# Designing a minibinder against a Moraxellaceae LprI-like protein

How does a small protein grip a mostly helical surface where methionines and aromatic rings lie among charged side chains and exposed backbone? It has to cover the greasy patches without leaving buried polar groups unpaired. Here the surface belongs to a lysozyme inhibitor LprI-like N-terminal domain-containing protein from Moraxellaceae, and the binder has 83 residues, with five strands and two helices.

Target: MQLIKNNLKKMSGIALFSVGLFATAQASAANACDNAYTQADMNKCTATELSAEDKKLNRSYSDLQRLLNSSEKKQLKTVQLAWIDFRDKACKFSARNFTGGSAYSMALNGCLTTYTHQRRVQLDEEIQNLKK

Starting binder: MKKKRKLLLLPPIKEGDVWYAPAFIMDEDGDNVLHFEILEFTDEEVRELGLEPGRILDIEVDDIEDLSPEEAKRRFLEYVRRR

Co-folded model of the target and the binder:
Amino acid sequence: MQLIKNNLKKMSGIALFSVGLFATAQASAANACDNAYTQADMNKCTATELSAEDKKLNRSYSDLQRLLNSSEKKQLKTVQLAWIDFRDKACKFSARNFTGGSAYSMALNGCLTTYTHQRRVQLDEEIQNLKK
Amino acid sequence: MKKKRKLLLLPPIKEGDVWYAPAFIMDEDGDNVLHFEILEFTDEEVRELGLEPGRILDIEVDDIEDLSPEEAKRRFLEYVRRR
């Protein structure tokens, strides 16, 4: 508990002004996330972002597959199917405390989005390593 | 006056010597998101706290201002879209 409180105090001071990275990306998606003002909007936003991350993951998976020989393609498919099963089960377990609550969808889809993003980054790194 | 909140951890990732754990900070009942932030932990803190996704921590804070849902959303999207 105390370590969490210390982290939160640091964030409050920093969150007030992280100015150096202020002018980031205008590659804004015109989707449900653009107008997320309520908890219900956040639920829809995380679902929309999951769909976008899934599309990115599928593209990166296809790109990586095209760089592999036949045996490697089969191995990657096995790994990816196991990873999908892990992600889905892990996030369902993680969201269990929100079952029946107004934030359940955000908890579930936020978890799925975060894992999916991290997996896509991993695949993109493997693609770059193979292109060296 | 301290306010009671729930902290919902999202999947953490380790980069270098630091664990980064994105988190939604929720109202006391866990019904509404009030803040989003990326928390930093050492390996020691991970061992003491357990950084499992979906872990809910009841916290009391007096220094965290509630963000609008728009700002919490903006910070979450900034994290997910960074790379």
């Amino acid at each position: 508990m105390q370590l969490i409180k210390n982290n939160l105090k640091k964030m409050s001071g920093i969150a007030l002004f992280s100015v150096g990275l202020f002018a980031t990306a205008q590659a804004s998606a015109a989707n449900a996330c653009d107008n997320a003002y309520t908890q219900a909007d956040m639920n829809k936003c995380t679902a929309t972002e999951l769909s976008a991350e899934d599309k990115k993951l599928n593209r990166s998976y296809s790109d990586l597959q095209r760089l592999l020989n036949s045996s490697e393609k089969k191995q990657l498919k096995t790994v990816q199917l196991a990873w999908i099963d892990f992600r889905d089960k892990a996030c369902k377990f993680s969201a269990r405390n929100f079952t029946g609550g107004s934030a359940y969808s955000m908890a579930l889809n936020g978890c799925l989005t975060t894992y999916t993003h991290q997996r896509r980054v991993q695949l993109d790194e493997e693609i770059q390593n193979l292109k060296k | 006056m301290k306010k009671k909140r729930k902290l919902l951890l999202l999947p953490p990732i380790k980069e270098g010597d630091v664990w980064y754990a994105p988190a939604f900070i929720m109202d006391e009942d866990g019904d509404n998101v009030l803040h989003f932030e990326i928390l930093e932990f050492t390996d020691e803190e991970v061992r003491e706290l357990g950084l499992e996704p979906g872990r809910i921590l009841d916290i009391e804070v007096d220094d965290i201002e509630d963000l609008s849902p728009e700002e919490a959303k903006r910070r979450f999207l900034e994290y997910v879209r960074r790379r």

All structures and binding outcomes here are computed predictions, with nothing measured at the bench. Each trial edits the baseline, meaning the best binder so far, and is compared with it.

## Trial 1: L8Y and D66E

Predicted binding is stronger with L8Y and D66E. In binder strand 1, leucine rests against target F98 and A107. Tyrosine keeps that packing and adds a hydrogen bond to the A107 backbone, a plausible benefit of a ring tipped with a hydroxyl. Binder loop position 66 has no lasting contact either way, so L8Y is the likelier contributor, though it is not isolated. Both edits carry forward.

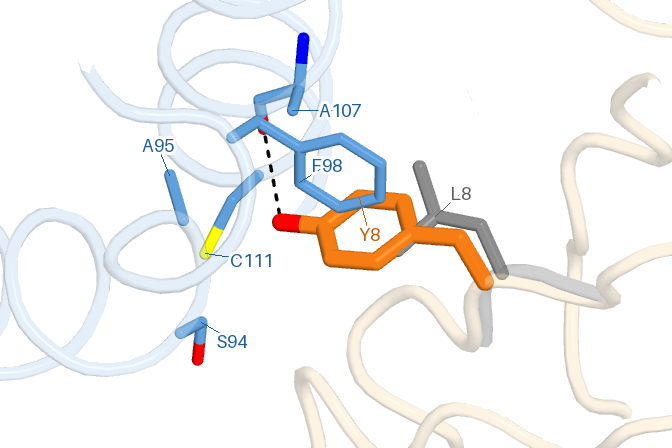
L8Y, with the old side chain gray, the new one orange, and target S94, A95, F98, A107 and C111 blue. Here and below, any dashes link polar atoms that lie close in one sampled model; only those that persist from model to model count as bonds in the text.

## Trial 2: P11A and E60R

P11A with E60R makes predicted binding much weaker. The binder's loop proline nestles against target C111, T114 and Y115, while its backbone hydrogen-bonds to Q118. Binder E60, in strand 5, has no stable partner. The variant cannot be placed reliably, perhaps because alanine lacks the ring that stiffens the loop, although arginine may contribute. Neither edit is kept.

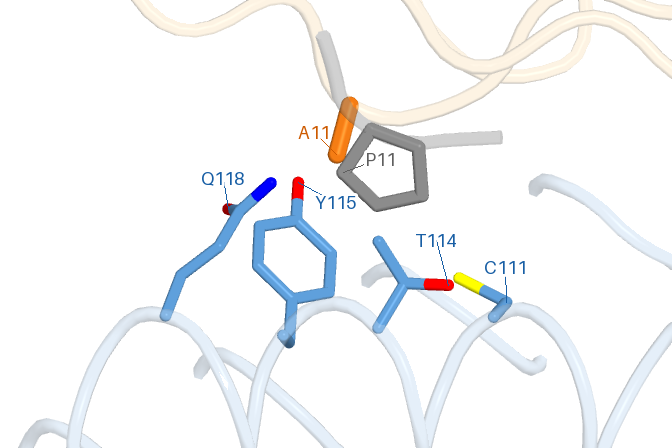
P11A overlaid on the earlier pose, beside target C111, T114, Y115 and Q118.

## Trial 3: F24W and K73Y

Together, F24W and K73Y strengthen predicted binding. In strand 3, tryptophan preserves phenylalanine's contact with target M106 and adds a hydrogen bond to its backbone. In helix 2, tyrosine gives up lysine's hydrogen bond to the target C33 backbone and its contact with A36, but lies against C33, M42, C45, T46 and M106. Aromatic rings generally suit such sulfur-rich surroundings.

The binder also shifts, and its R74 forms a salt bridge with target D34. Credit cannot be divided, and both edits join the baseline.

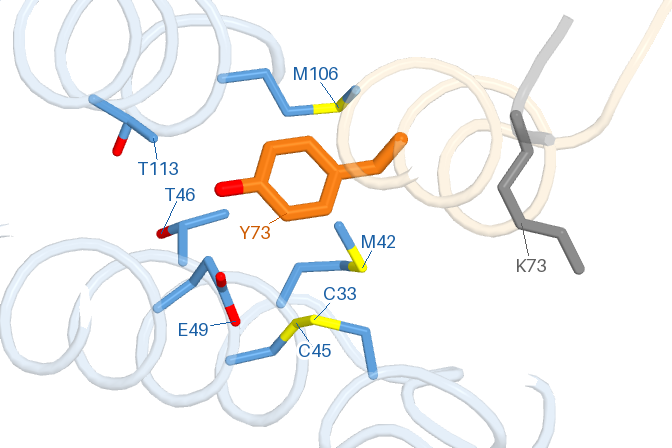
K73Y near target C33, M42, C45, T46 and M106, with the old binder overlaid on the new pose.

## Trial 4: D31P and P53V

Predicted binding becomes far weaker with D31P and P53V. Both original loop residues make backbone hydrogen bonds, binder D31 to target S102 and binder P53 to target S94, and the proline also touches target Y115. No dependable arrangement emerges for the variant. Adding one proline and removing another could distort either loop. The baseline stands.

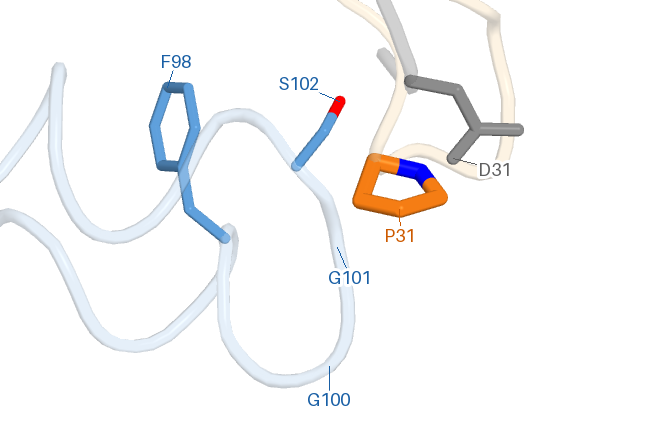
D31P beside target F98, G100, G101 and S102.

## Trial 5: L39Y and P53N

The pair L39Y and P53N gives much weaker predicted binding and is dropped. Binder L39, in strand 4, only grazes target L8, whereas binder P53 engages target S94 and Y115. The new complex is too uncertain to read contacts from. A looser loop or crowding by tyrosine could be responsible.

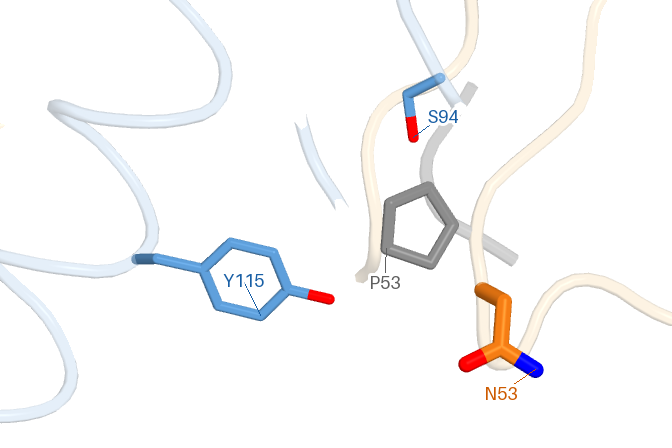
P53N superimposed on the earlier pose, with target S94 and Y115.

## Trial 6: P11L

P11L alone greatly weakens predicted binding. Leucine still reaches target T114 and Y115, but loses the C111 contact and the backbone hydrogen bond to Q118. The binder moves, and its Y8 loses the bond to target A107. This suggests that proline supplies a loop shape that another hydrophobic residue does not reproduce. Proline stays.

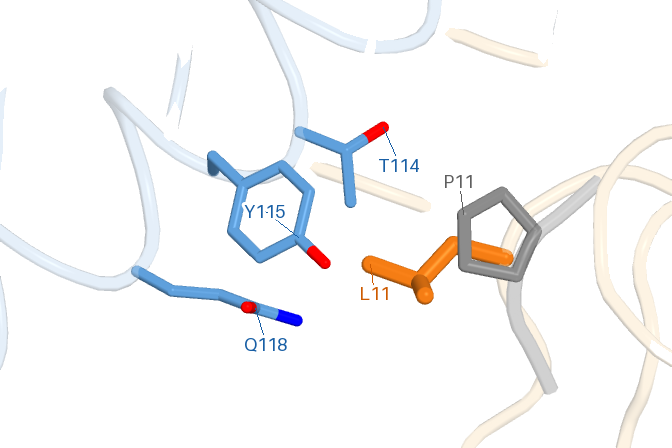
P11L near target T114, Y115 and Q118, with the old binder overlaid on the new pose.

## Trial 7: L49I and Y73K

With L49I and Y73K, predicted binding is much weaker. Binder position 49, in helix 1, moves from target I14 to L3 and I4. The restored lysine bonds to the target C33 backbone and touches Y37 and M42, but lacks tyrosine's packing against C45, T46 and M106. Binder W24 also loses its hydrogen bond. This fits a preference for the ring without isolating it, and both edits are discarded.

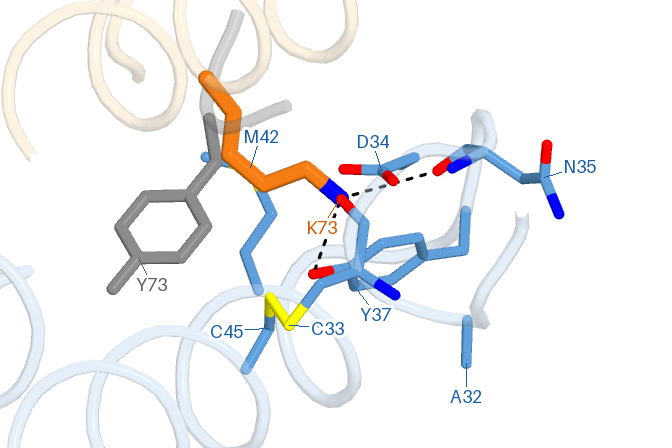
Y73K among target C33, D34, Y37, M42 and C45.

## Trial 8: E60S and I64Q

E60S plus I64Q weakens predicted binding. Serine loses glutamate's glancing contact with target N7, and binder loop position 64 has no persistent contact before or after. The binder shifts, losing its W24 hydrogen bond and R74 salt bridge, though the local contacts do not explain why. The baseline is unchanged.

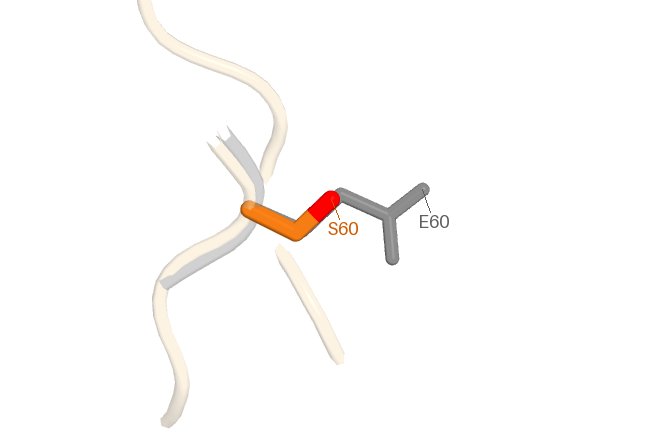
E60S with the old binder overlaid on the new pose and no target residue near enough to draw.

## Trial 9: P11D and Y73K

Combining P11D and Y73K leaves predicted binding far weaker. The edits remove the proline beside target C111 and Y115 and the tyrosine beside target M42 and M106, and no trustworthy placement results. Charged groups probably suit these largely nonpolar patches poorly. Neither edit carries forward.

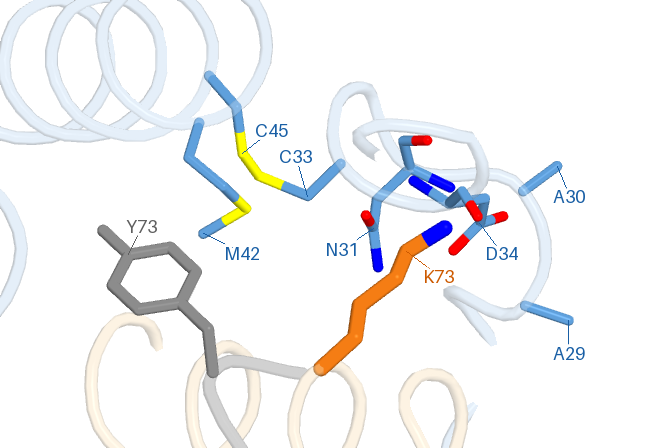
Y73K overlaid on the earlier pose, near target N31, C33, D34, M42 and C45.

## Trial 10: E70V and Y79I

Much weaker predicted binding follows E70V and Y79I, both in helix 2. In the baseline, binder E70 leans on target A36, while binder Y79 has no consistent partner. The variant's position is unresolved, and these sparse contacts do not explain the loss. Both edits are set aside.

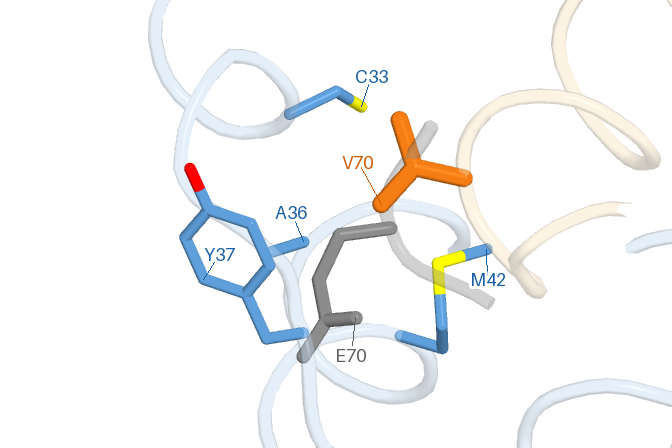
E70V beside target C33, A36, Y37 and M42.

## Trial 11: L49N

L49N makes predicted binding much stronger. This helix 1 residue trades target I14 for L3 as the binder resettles. Binder P69 now meets target M42, and binder E78 hydrogen-bonds to target S28, although some packing is lost, including binder Y73 against target C45.

Isoleucine also reaches target L3 in trial 7, so that contact alone is an unconvincing explanation. A small polar side chain may instead favor a better overall seating. L49N enters the baseline.

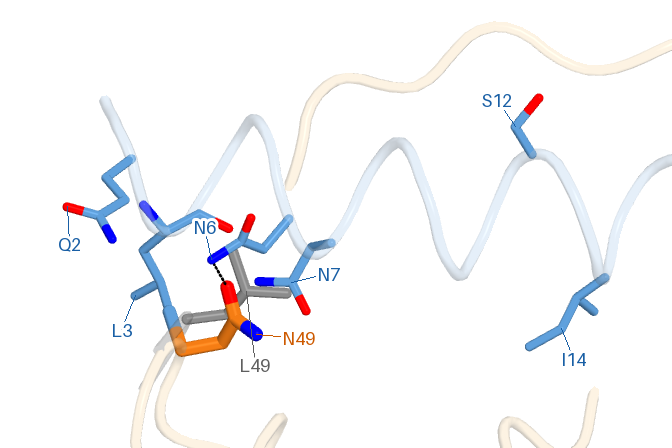
L49N with target Q2, L3, N6, N7, S12 and I14.

## Trial 12: E45W and R81Y

Predicted binding is far weaker after E45W and R81Y. In helix 1, glutamate brushes target K10, while tryptophan finds no regular partner. In helix 2, tyrosine replaces arginine's salt bridge to target E49 with a hydrogen bond. That charge pair may be worth more than relief from the like charge of nearby target K56, but binder W24 also loses its hydrogen bond. The baseline holds.

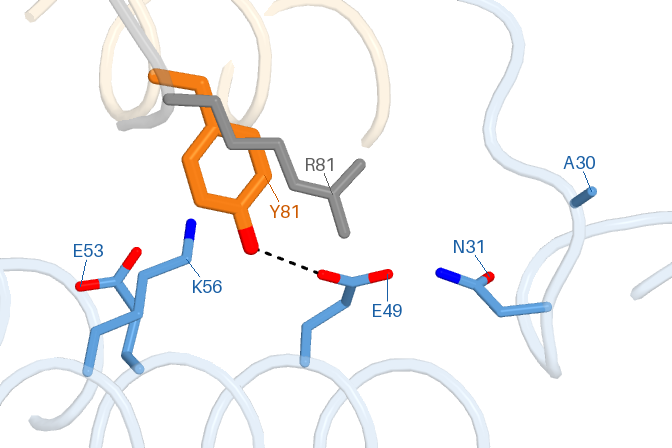
R81Y near target N31, E49, E53 and K56.

## Trial 13: P53S and I64Y

P53S and I64Y yield weaker predicted binding and are not retained. The binder docks differently, with serine hydrogen-bonding to target R96 and, through its backbone, N97, in place of proline's bond to S94. Binder position 64 still has no stable contact. The new bonds may fail to compensate for a less constrained loop.

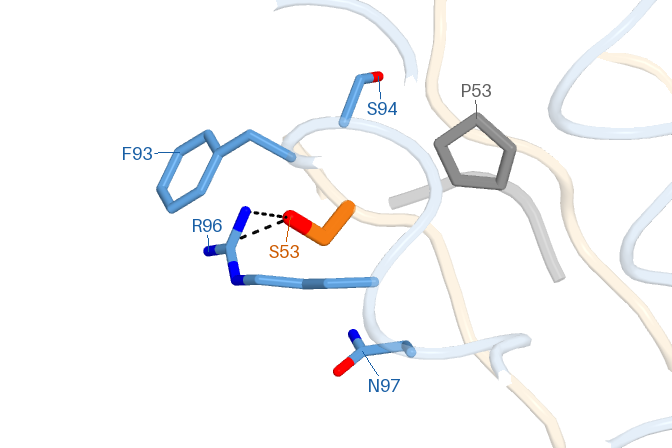
P53S near target F93, S94, R96 and N97, with the old binder overlaid on the new pose.

## Trial 14: I13T and R75T

I13T with R75T sharply weakens predicted binding. In strand 2, threonine keeps isoleucine's contact with target Q118, and in helix 2, previously unengaged position 75 now skims target F22. These small differences explain little, but the binder shifts, separating its Y8 from target S94 and its L10 from target C111, and breaking its W24 hydrogen bond. Neither edit stays.

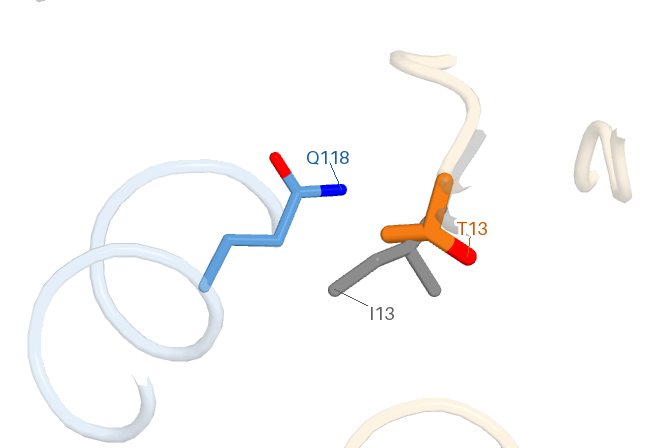
I13T beside target Q118.

## Trial 15: A72V

On its own, A72V gives much weaker predicted binding. The helix 2 alanine lightly touches target M106, whereas valine makes no sustained contact. Binder Y8, L10 and W24 suffer the same losses as in trial 14. Valine is bulkier and less suited to helices, and either property could disturb the fit. Alanine remains.

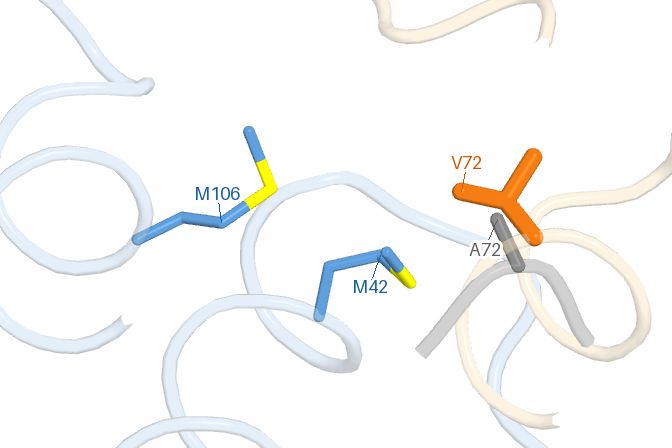
A72V with target M42 and M106.

## Trial 16: E70V and E78L

Predicted binding is essentially unchanged by E70V and E78L. Valine turns marginal contacts into packing against target C33, A36 and M42. Leucine, also in helix 2, exchanges a hydrogen bond to target S28 for contact with F22 and A25. Gains and losses may cancel, and the baseline stays. E70V is tolerated in this setting, so trial 10 may reflect Y79I or the earlier baseline.

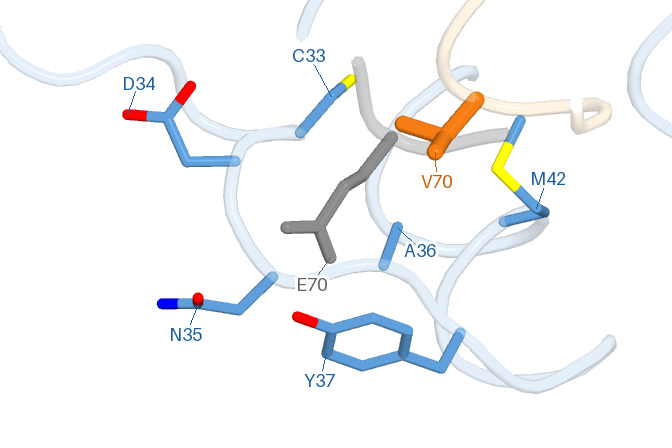
E70V among target C33, D34, A36, Y37 and M42.

## Trial 17: P53R and L57Q

P53R and L57Q leave predicted binding much weaker. The binder loses the proline whose backbone bonds to target S94 and the strand 5 leucine lying against target N7 and M11. With no credible placement for the variant, a loosened loop and lost hydrophobic packing both remain possible causes. Both edits are dropped.

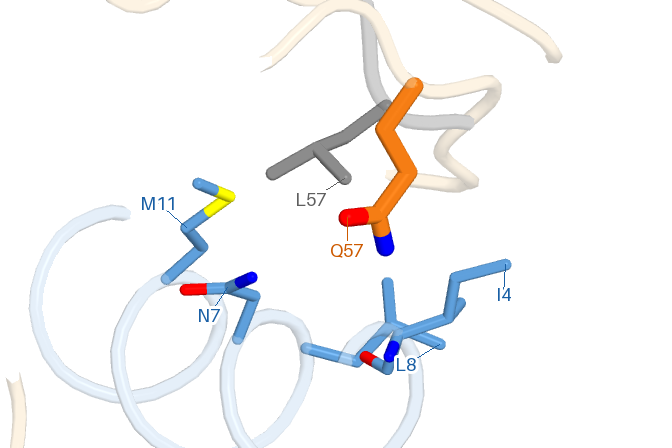
L57Q superimposed on the earlier pose, near target I4, N7, L8 and M11.

## What this target wants

The best design comes from trial 11 and carries L8Y, F24W, L49N, D66E and K73Y. Its predicted binding is much stronger than the starting binder's, and its interface is modelled with confidence.

Final binder: MKKKRKLYLLPPIKEGDVWYAPAWIMDEDGDNVLHFEILEFTDEEVRENGLEPGRILDIEVDDIEELSPEEAYRRFLEYVRRR

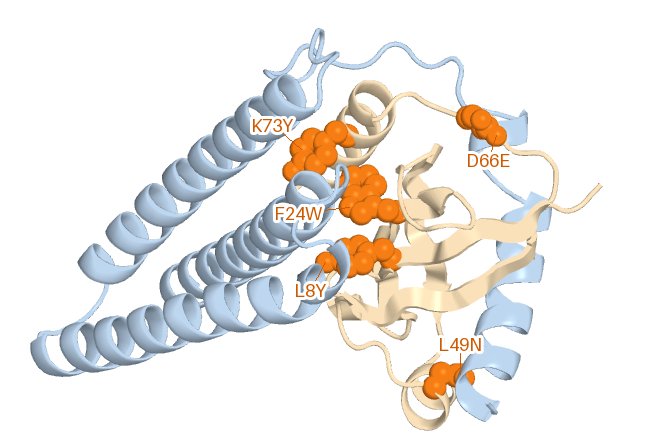
The final complex, with the target pale blue, the binder pale orange, and side chains that differ from the start as orange spheres.

The predictions favor aromatics with polar groups at binder positions 8, 24 and 73, although each arrives in a paired edit. Y8 and W24 combine packing with hydrogen bonds to the target backbone at A107 and M106, while binder Y73 covers the sulfur-rich patch around target C33 and M42. Single edits give the clearest support for proline at binder position 11, small alanine at 72 and asparagine at 49. Proline also looks preferable at 53, where every replacement is tested alongside another edit. Binder arginines 74, 81 and 83 complement target D34, E49 and E125, respectively.

The predictions argue against replacing those loop prolines, putting valine at binder position 72 or returning lysine to 73. They also caution against treating residues with little contact as free to change, since several variants with such edits shift the binder and lose its W24 hydrogen bond.